# Side-chain chemistry of a nanobody interface with ribonuclease P protein component 4

A protein surface that mixes exposed nonpolar groups with charged and polar ones poses a difficult chemical problem. A binder must cover the nonpolar groups closely while compensating every polar group that it strips of water. The site examined here, spread over helices, strands and loops of ribonuclease P protein component 4 from a Thermoplasmatota archaeon, presented such a mixture.

Target sequence: MARRVKKKVQQQIGEKRINRLFTVAKHQAKQGNIDYANNATRIARRIAMKTTQSLPKHYKHLLCKHCHHYLYPPITCRTRIDNGMKTITCFHCQKHSRYPYKPRK

Starting nanobody (VHH): QVQLVESGGGLVQPGGSLRLSCAASRSVSSFLLYGWYRQAPGKERESVASHTKGSPPWYADSVKGRFTISRDNAKNTVYLQMNSLKPEDTAVYYCTTLLSPSNKLSWGQGTQVTVSS

Predicted structure:
């Protein structure tokens, strides 16, 4: 009983830390501090693993599928939208990731 | 490591043009990405143009059609051609590069561009 409450509290704290770290990553990447952005998201991934959480889907899409580096167009990746597909090319590993593109209303 | 030295900044009237140069201590053909940032007084730095191997150049919406990024491999130099300059383009401009799968940009010292209104 106490162990279950501790786990849920740890996951709530971890979730808040993860959100803050992705906010920091965006701010740092926008200013060209790519190493700081990657460090912030690396810590966020470690928190998710440590607390047995998966990253929210919208954060998962901000990391390269292959090397897990922070994706911030146009500095760390290139984004193309072609025929209903979004293709992201990571500049770190130079691999491609493809996703269905959702049109804006 | 790479050393980057910008030049070509200055004072220009609105509608004028400038070409910024960035001399590099390593072959520009080996850059994974090269680009330009700018920082206006009281504002955060922002990327204005970049080019990566195997892709077309990218431009921020605020400069599309007016700015052109290029390189001269023989002179080991990256350029930013700035046309139809506006007072809003007033900033310190920084040349940047990414040499390897490293996640750290290399930066020049900056060159001041002032567009008087």

Residues were numbered sequentially along each chain, without an antibody numbering scheme. All structures were computer models, and all binding effects were predicted from them rather than measured.

In the starting model, the binder's CDR1 and CDR2 lay against the target's Pro74, Ile75 and Phe91. Binder framework residues met the target around Gln31, Gly32 and Asn33, and CDR3 reached its His69 and Asp35. Each trial applied one or more edits to the running best, initially the starting design, and was compared with it.

## 1. W58E

The CDR2 edit W58E caused a large predicted loss and was discarded. The binder's Trp58 had rested on the target's Pro74, whereas the variant could not be placed on the target with confidence. An indole offers a broad face to a proline ring, and a small, strongly hydrated carboxylate probably could not replace it.

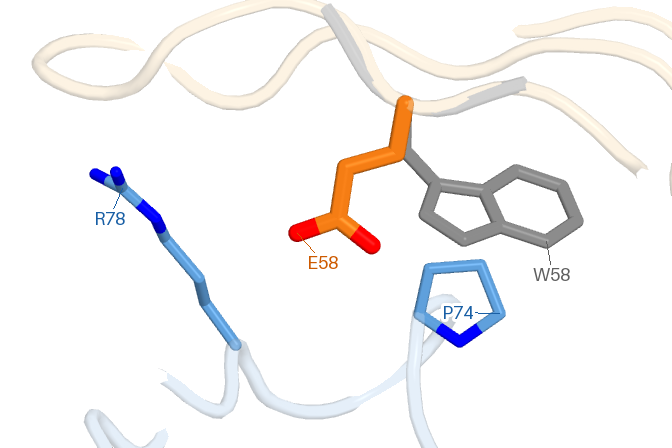
W58E laid onto the earlier pose near Pro74 and Arg78, with the old side chain in gray, the new one in orange and target residues in blue. Throughout, dashed lines are the polar contacts of just the one model drawn; the text counts only contacts that most of the models share.

## 2. L32H

With L32H, in CDR1, predicted affinity fell, and the starting design remained the running best. The binder's Leu32 had packed against the target's Phe91, but histidine yielded no reliable binding arrangement. Its flat, polar ring may have been a poor substitute for a branched hydrocarbon.

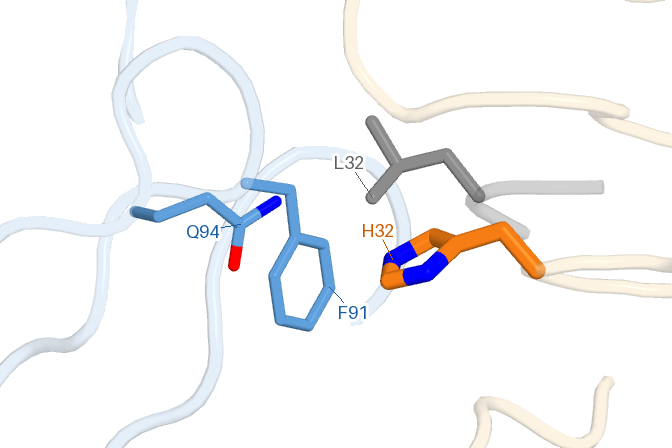
The L32H edit beside target residues Phe91 and Gln94.

## 3. L32F

The modelled interface deteriorated sharply with L32F, which was also dropped. Again, the leucine contact with the target's Phe91 gave way to an uncertain pose. Because phenylalanine is nonpolar, polarity alone could not account for both results at this position. Shape was the likelier common cause, with either rigid ring fitting less well than leucine.

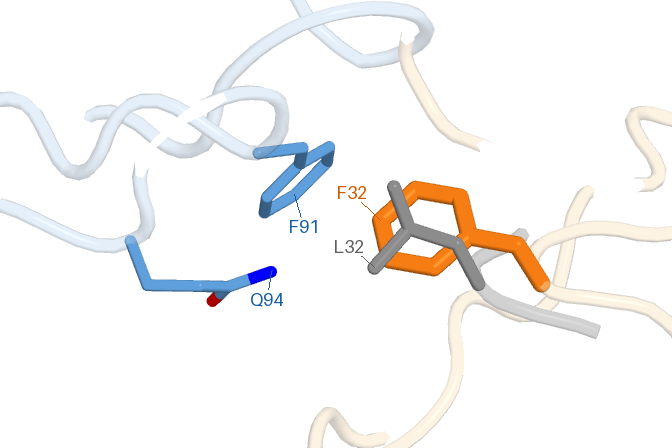
The L32F edit beside target residues Phe91 and Gln94.

## 4. T52P

T52P, in CDR2, produced a predicted gain and was carried forward. The binder's Thr52 and its replacement both packed against the target's Phe91, so no change of partner explained the result. Proline may have helped by presenting a compact ring without a hydroxyl to the aromatic surface, or by restraining the CDR2 backbone.

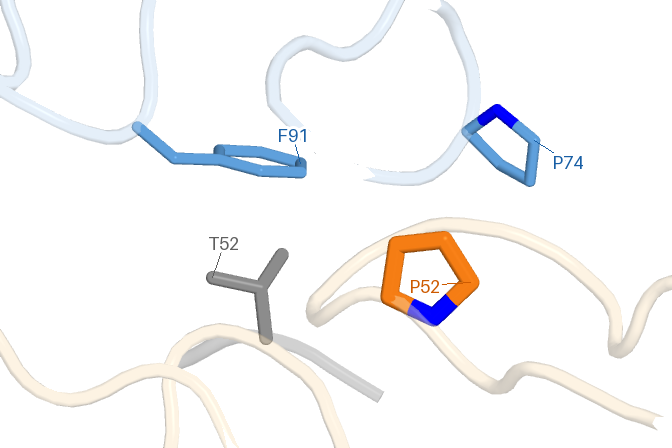
The T52P edit with the target's Pro74 and Phe91.

## 5. S55A

The predicted effect of S55A was negligible, and the T52P design stayed in place. Serine and alanine at this CDR2 position both merely grazed the target's Arg78. The hydroxyl apparently contributed little at so marginal a contact.

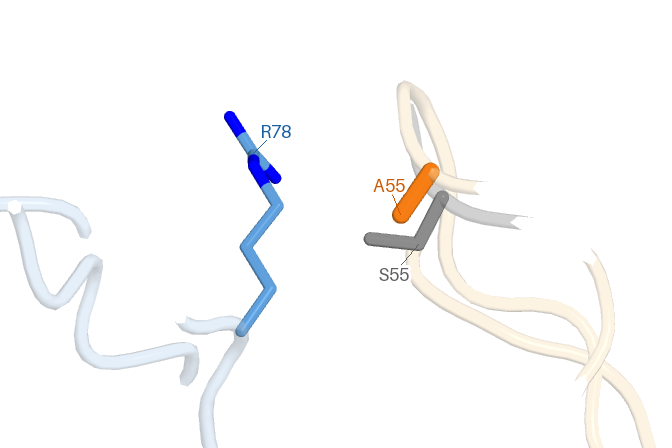
The S55A edit near the target's Arg78.

## 6. K104R

Predicted affinity was essentially unchanged by K104R, in CDR3, and the edit was not retained. The binder's Lys104 had lain against the target's helical residue Asp35, and arginine added a salt bridge to that contact. The binder's Ser55 also gained a hydrogen bond to the target's Arg78. Such polar interactions must compete with water, which may explain why they brought no net benefit.

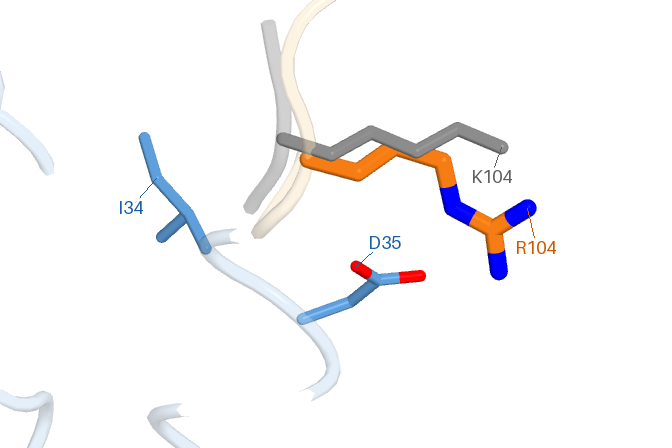
The K104R edit beside the target's Ile34 and Asp35.

## 7. P52F+K53R+S102T

The combination P52F+K53R+S102T had a strongly negative predicted effect and was set aside. In the running best, CDR2 Pro52 packed on the target's Phe91, and the backbones of CDR2 Lys53 and CDR3 Ser102 formed hydrogen bonds with the target's Arg78 and His92, respectively. The variant had no dependable pose in which to follow these contacts. Crowding by the much larger phenylalanine was plausible, but this trial could not separate the edits.

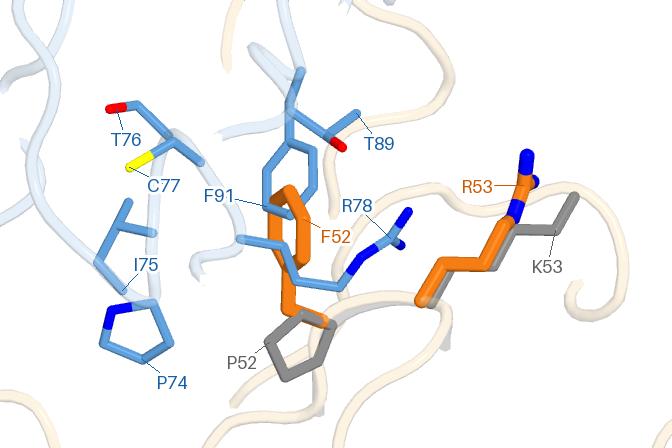
P52F and K53R laid onto the earlier pose, with target residues including Pro74, Ile75, Arg78 and Phe91.

## 8. P101V

P101V left the modelled interface about as good as before and was not kept. The binder's Pro101, in CDR3, had only brushed the target's His92, and valine made no persistent contact. Neither nonpolar side chain appeared to offer the target much from this position.

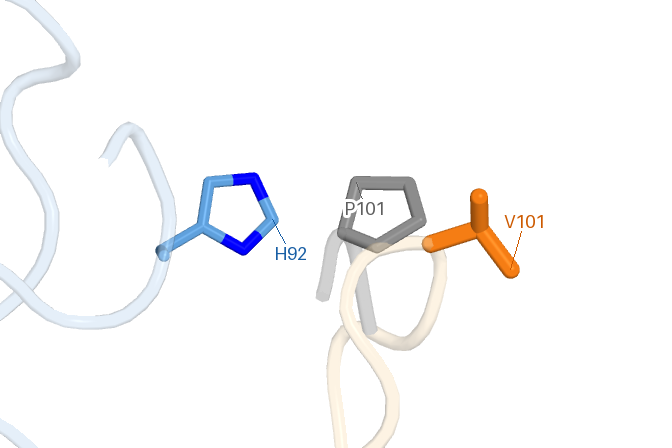
The P101V edit near the target's His92.

## 9. S102T

On its own, S102T brought neither a predicted gain nor a loss, so the running best stood. The backbone hydrogen bond from the binder's Ser102 to the target's His92 gave way to a glancing contact, apparently at little cost. This pointed to the CDR2 edits as the more likely source of the loss in trial 7, although it did not distinguish between them.

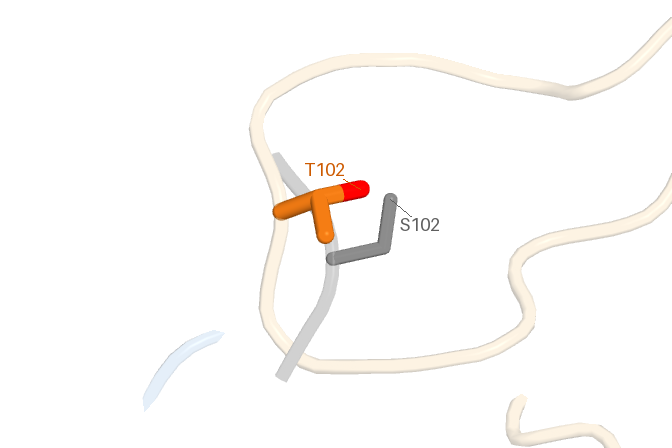
The S102T edit, with no target residue close enough to be drawn.

## 10. S55N

Predicted affinity held level with S55N, which was not adopted. The longer asparagine packed against the target's Arg78, where the binder's serine had scarcely reached it. Together with the alanine variant, this suggested that the position tolerated small, uncharged residues without rewarding closer contact.

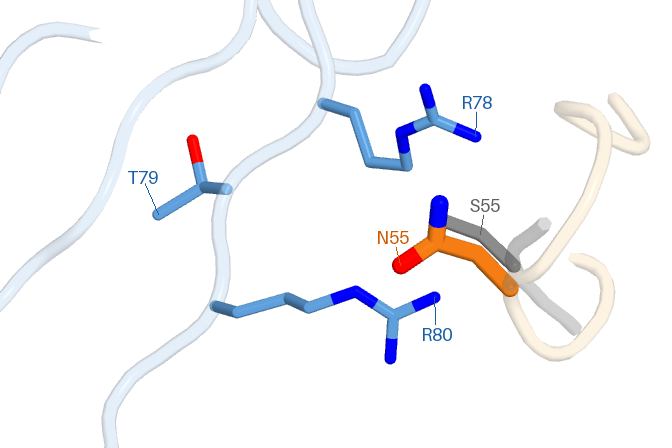
The S55N edit beside the target's Arg78, Thr79 and Arg80.

## 11. L33M

Predicted affinity rose substantially with L33M, and this CDR1 edit joined T52P in the running best. The binder's Leu33 had packed against the target's Ile75 and Phe91, whereas methionine packed against Ile75 alone. The contacts therefore did not explain the gain. One possibility was that the flexible, unbranched side chain settled against this nonpolar patch with less strain than leucine.

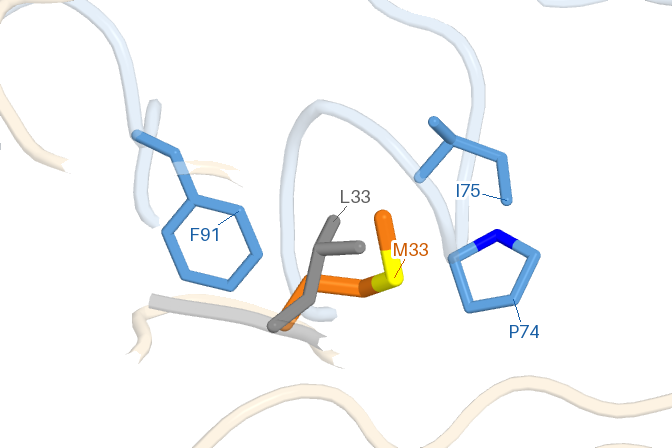
The L33M edit with the target's Pro74, Ile75 and Phe91.

## 12. L32I+S50D+K104T

A large predicted loss followed L32I+S50D+K104T, and none of these edits was kept. In CDR1, Ile32 made only slight contact with the target's Phe91, against which leucine had packed. In CDR2, Ser50 had grazed the target's Pro74 and Ile75, whereas Asp50 formed a salt bridge with its Arg78 and lay against Phe91. In CDR3, Thr104 gave up the lysine's contact with the target's Asp35 and only skimmed Gly32 and Ile34.

The binder also shifted on the target. Its Met33 gained contact with Phe91 and its Trp58 with Arg78, while framework Tyr37 exchanged the target's Gln31 and Gly32 for Pro74. Framework Glu44 lost a hydrogen bond to the target's His27. The new salt bridge seemingly did not compensate for the disturbed fit, although no single edit could be held responsible.

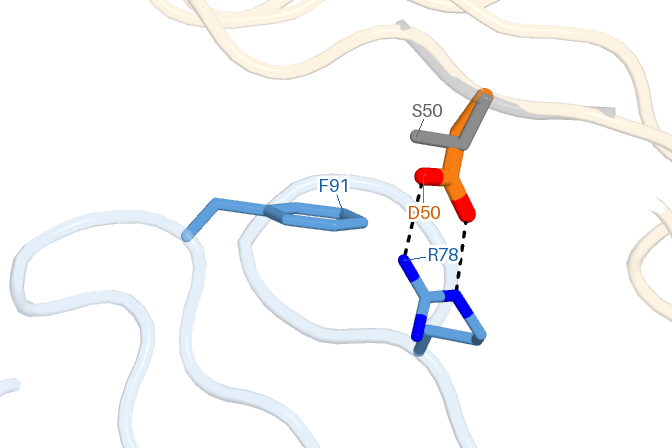
S50D near the target's Arg78 and Phe91, with the old binder laid onto the new pose.

## 13. L98Y+P101G+K104R

The modelled interface improved with L98Y+P101G+K104R, and these CDR3 edits were carried forward together. The binder's Tyr98 kept the leucine's contact with the target's Phe91 and extended to Thr76. Gly101 replaced the proline's faint contact with the target's His92 by a hydrogen bond between the backbones, and Arg104 formed a salt bridge with the target's Asp35, which lysine had simply lain against. Elsewhere, binder residues Leu32, Met33 and Tyr37 gained contacts with the target's Gln94, Phe91 and Ile75, respectively.

Tyrosine offers a broader packing surface than leucine, while glycine supplies backbone freedom and an amide hydrogen that proline lacks. Either might have helped. K104R alone had been neutral in an earlier design, but its contribution here was not isolated, and the gain could be assigned only to the combination.

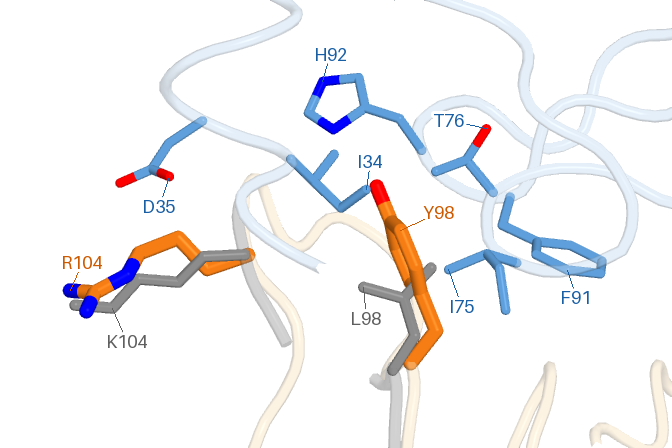
L98Y and K104R with target residues including Asp35, Thr76, Phe91 and His92.

## 14. S30T

S30T made no appreciable difference to predicted affinity and was left out. Neither serine nor threonine at this CDR1 position maintained contact with the target, so the added methyl group presumably had nothing there to pack against.

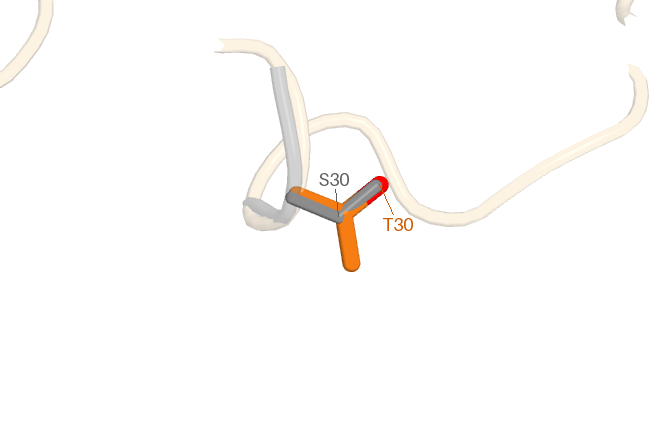
The S30T edit, with no target residue near enough to appear.

## 15. S30T+S100P+N103S

For S30T+S100P+N103S, the predicted effect was neutral, and the running best was retained. The binder's residue 30 again made no lasting contact. In CDR3, Pro100 lost the serine's hydrogen bond to the target's Gln94 and only brushed that residue. Ser103, like the asparagine before it, loosely bordered the target's Ile34, Asp35, Asn38, His69 and His92. The lost hydrogen bond seemed dispensable, unless another edit had offset it.

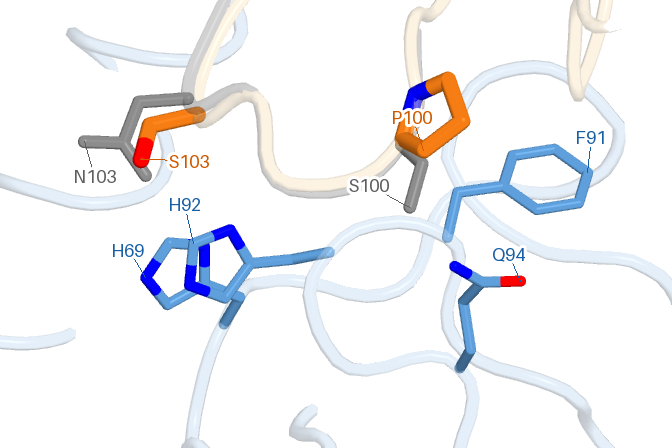
N103S and S100P with the target's His69, Phe91, His92 and Gln94.

## 16. N103S

Alone, N103S neither raised nor lowered predicted affinity appreciably, and it was not retained. Both binder side chains made the same light contacts around the target's Asp35, His69 and His92. Shortening an already loosely engaged polar residue apparently mattered little, making it less likely that this edit had masked a loss in the preceding trial.

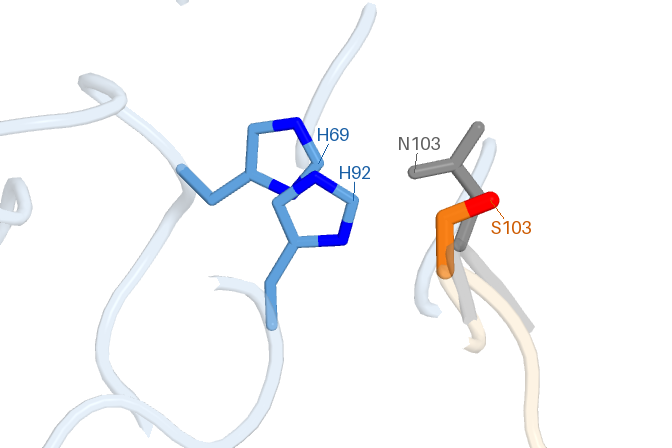
The N103S edit near the target's His69 and His92.

## 17. S100R

With S100R, predicted affinity stayed much the same, and the edit was not taken up. The binder's Arg100 packed against the target's Gln94 in place of the serine's hydrogen bond. Tolerance of both proline and arginine suggested that this position made few chemical demands.

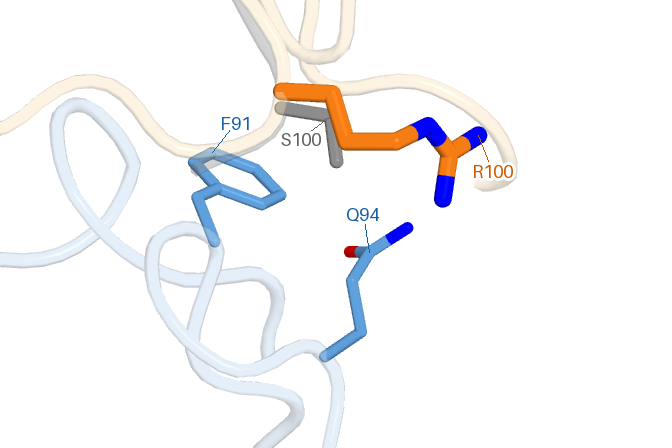
The S100R edit beside the target's Phe91 and Gln94.

## What the predictions favored at this site

The best design overall came from trial 13 and carried L33M+T52P+L98Y+P101G+K104R. Its interface was modelled with confidence, and its predicted binding was far better than that of the starting design.

Final sequence: QVQLVESGGGLVQPGGSLRLSCAASRSVSSFLMYGWYRQAPGKERESVASHPKGSPPWYADSVKGRFTISRDNAKNTVYLQMNSLKPEDTAVYYCTTYLSGSNRLSWGQGTQVTVSS

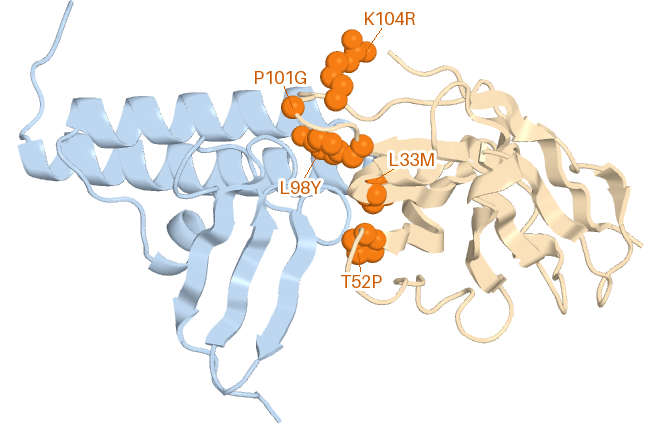
The whole final complex, with the target in pale blue, the binder in pale orange and side chains differing from the start as orange spheres.

The predictions chiefly favored well-fitted, largely nonpolar side chains around the target's Pro74, Ile75 and Phe91. On the binder, these were a branched leucine at 32, a flexible methionine at 33, a compact proline at 52 and a broad tryptophan ring at 58. Tyr98, Gly101 and Arg104 were favored as a set, providing aromatic packing, a backbone hydrogen bond to the target's His92 and a salt bridge to its Asp35.

Binder residues Tyr37, Glu44, Arg45, Leu105 and Trp107 engaged the region around the target's Gln31 and Gly32, while the backbones of Lys53 and Gly54 formed hydrogen bonds with its Arg78 and Arg80. The individual importance of these contacts was not established. Binder positions 30, 55, 100, 102 and 103 accepted the substitutions tried without predicted benefit.

The models argued against aromatic rings at binder position 32 and glutamate at 58. They also counselled caution with phenylalanine at 52 and aspartate at 50, although both were tested only in combinations. Above all, they favored preserving the fit around the target's nonpolar loop residues, since an added salt bridge did not by itself assure a predicted gain.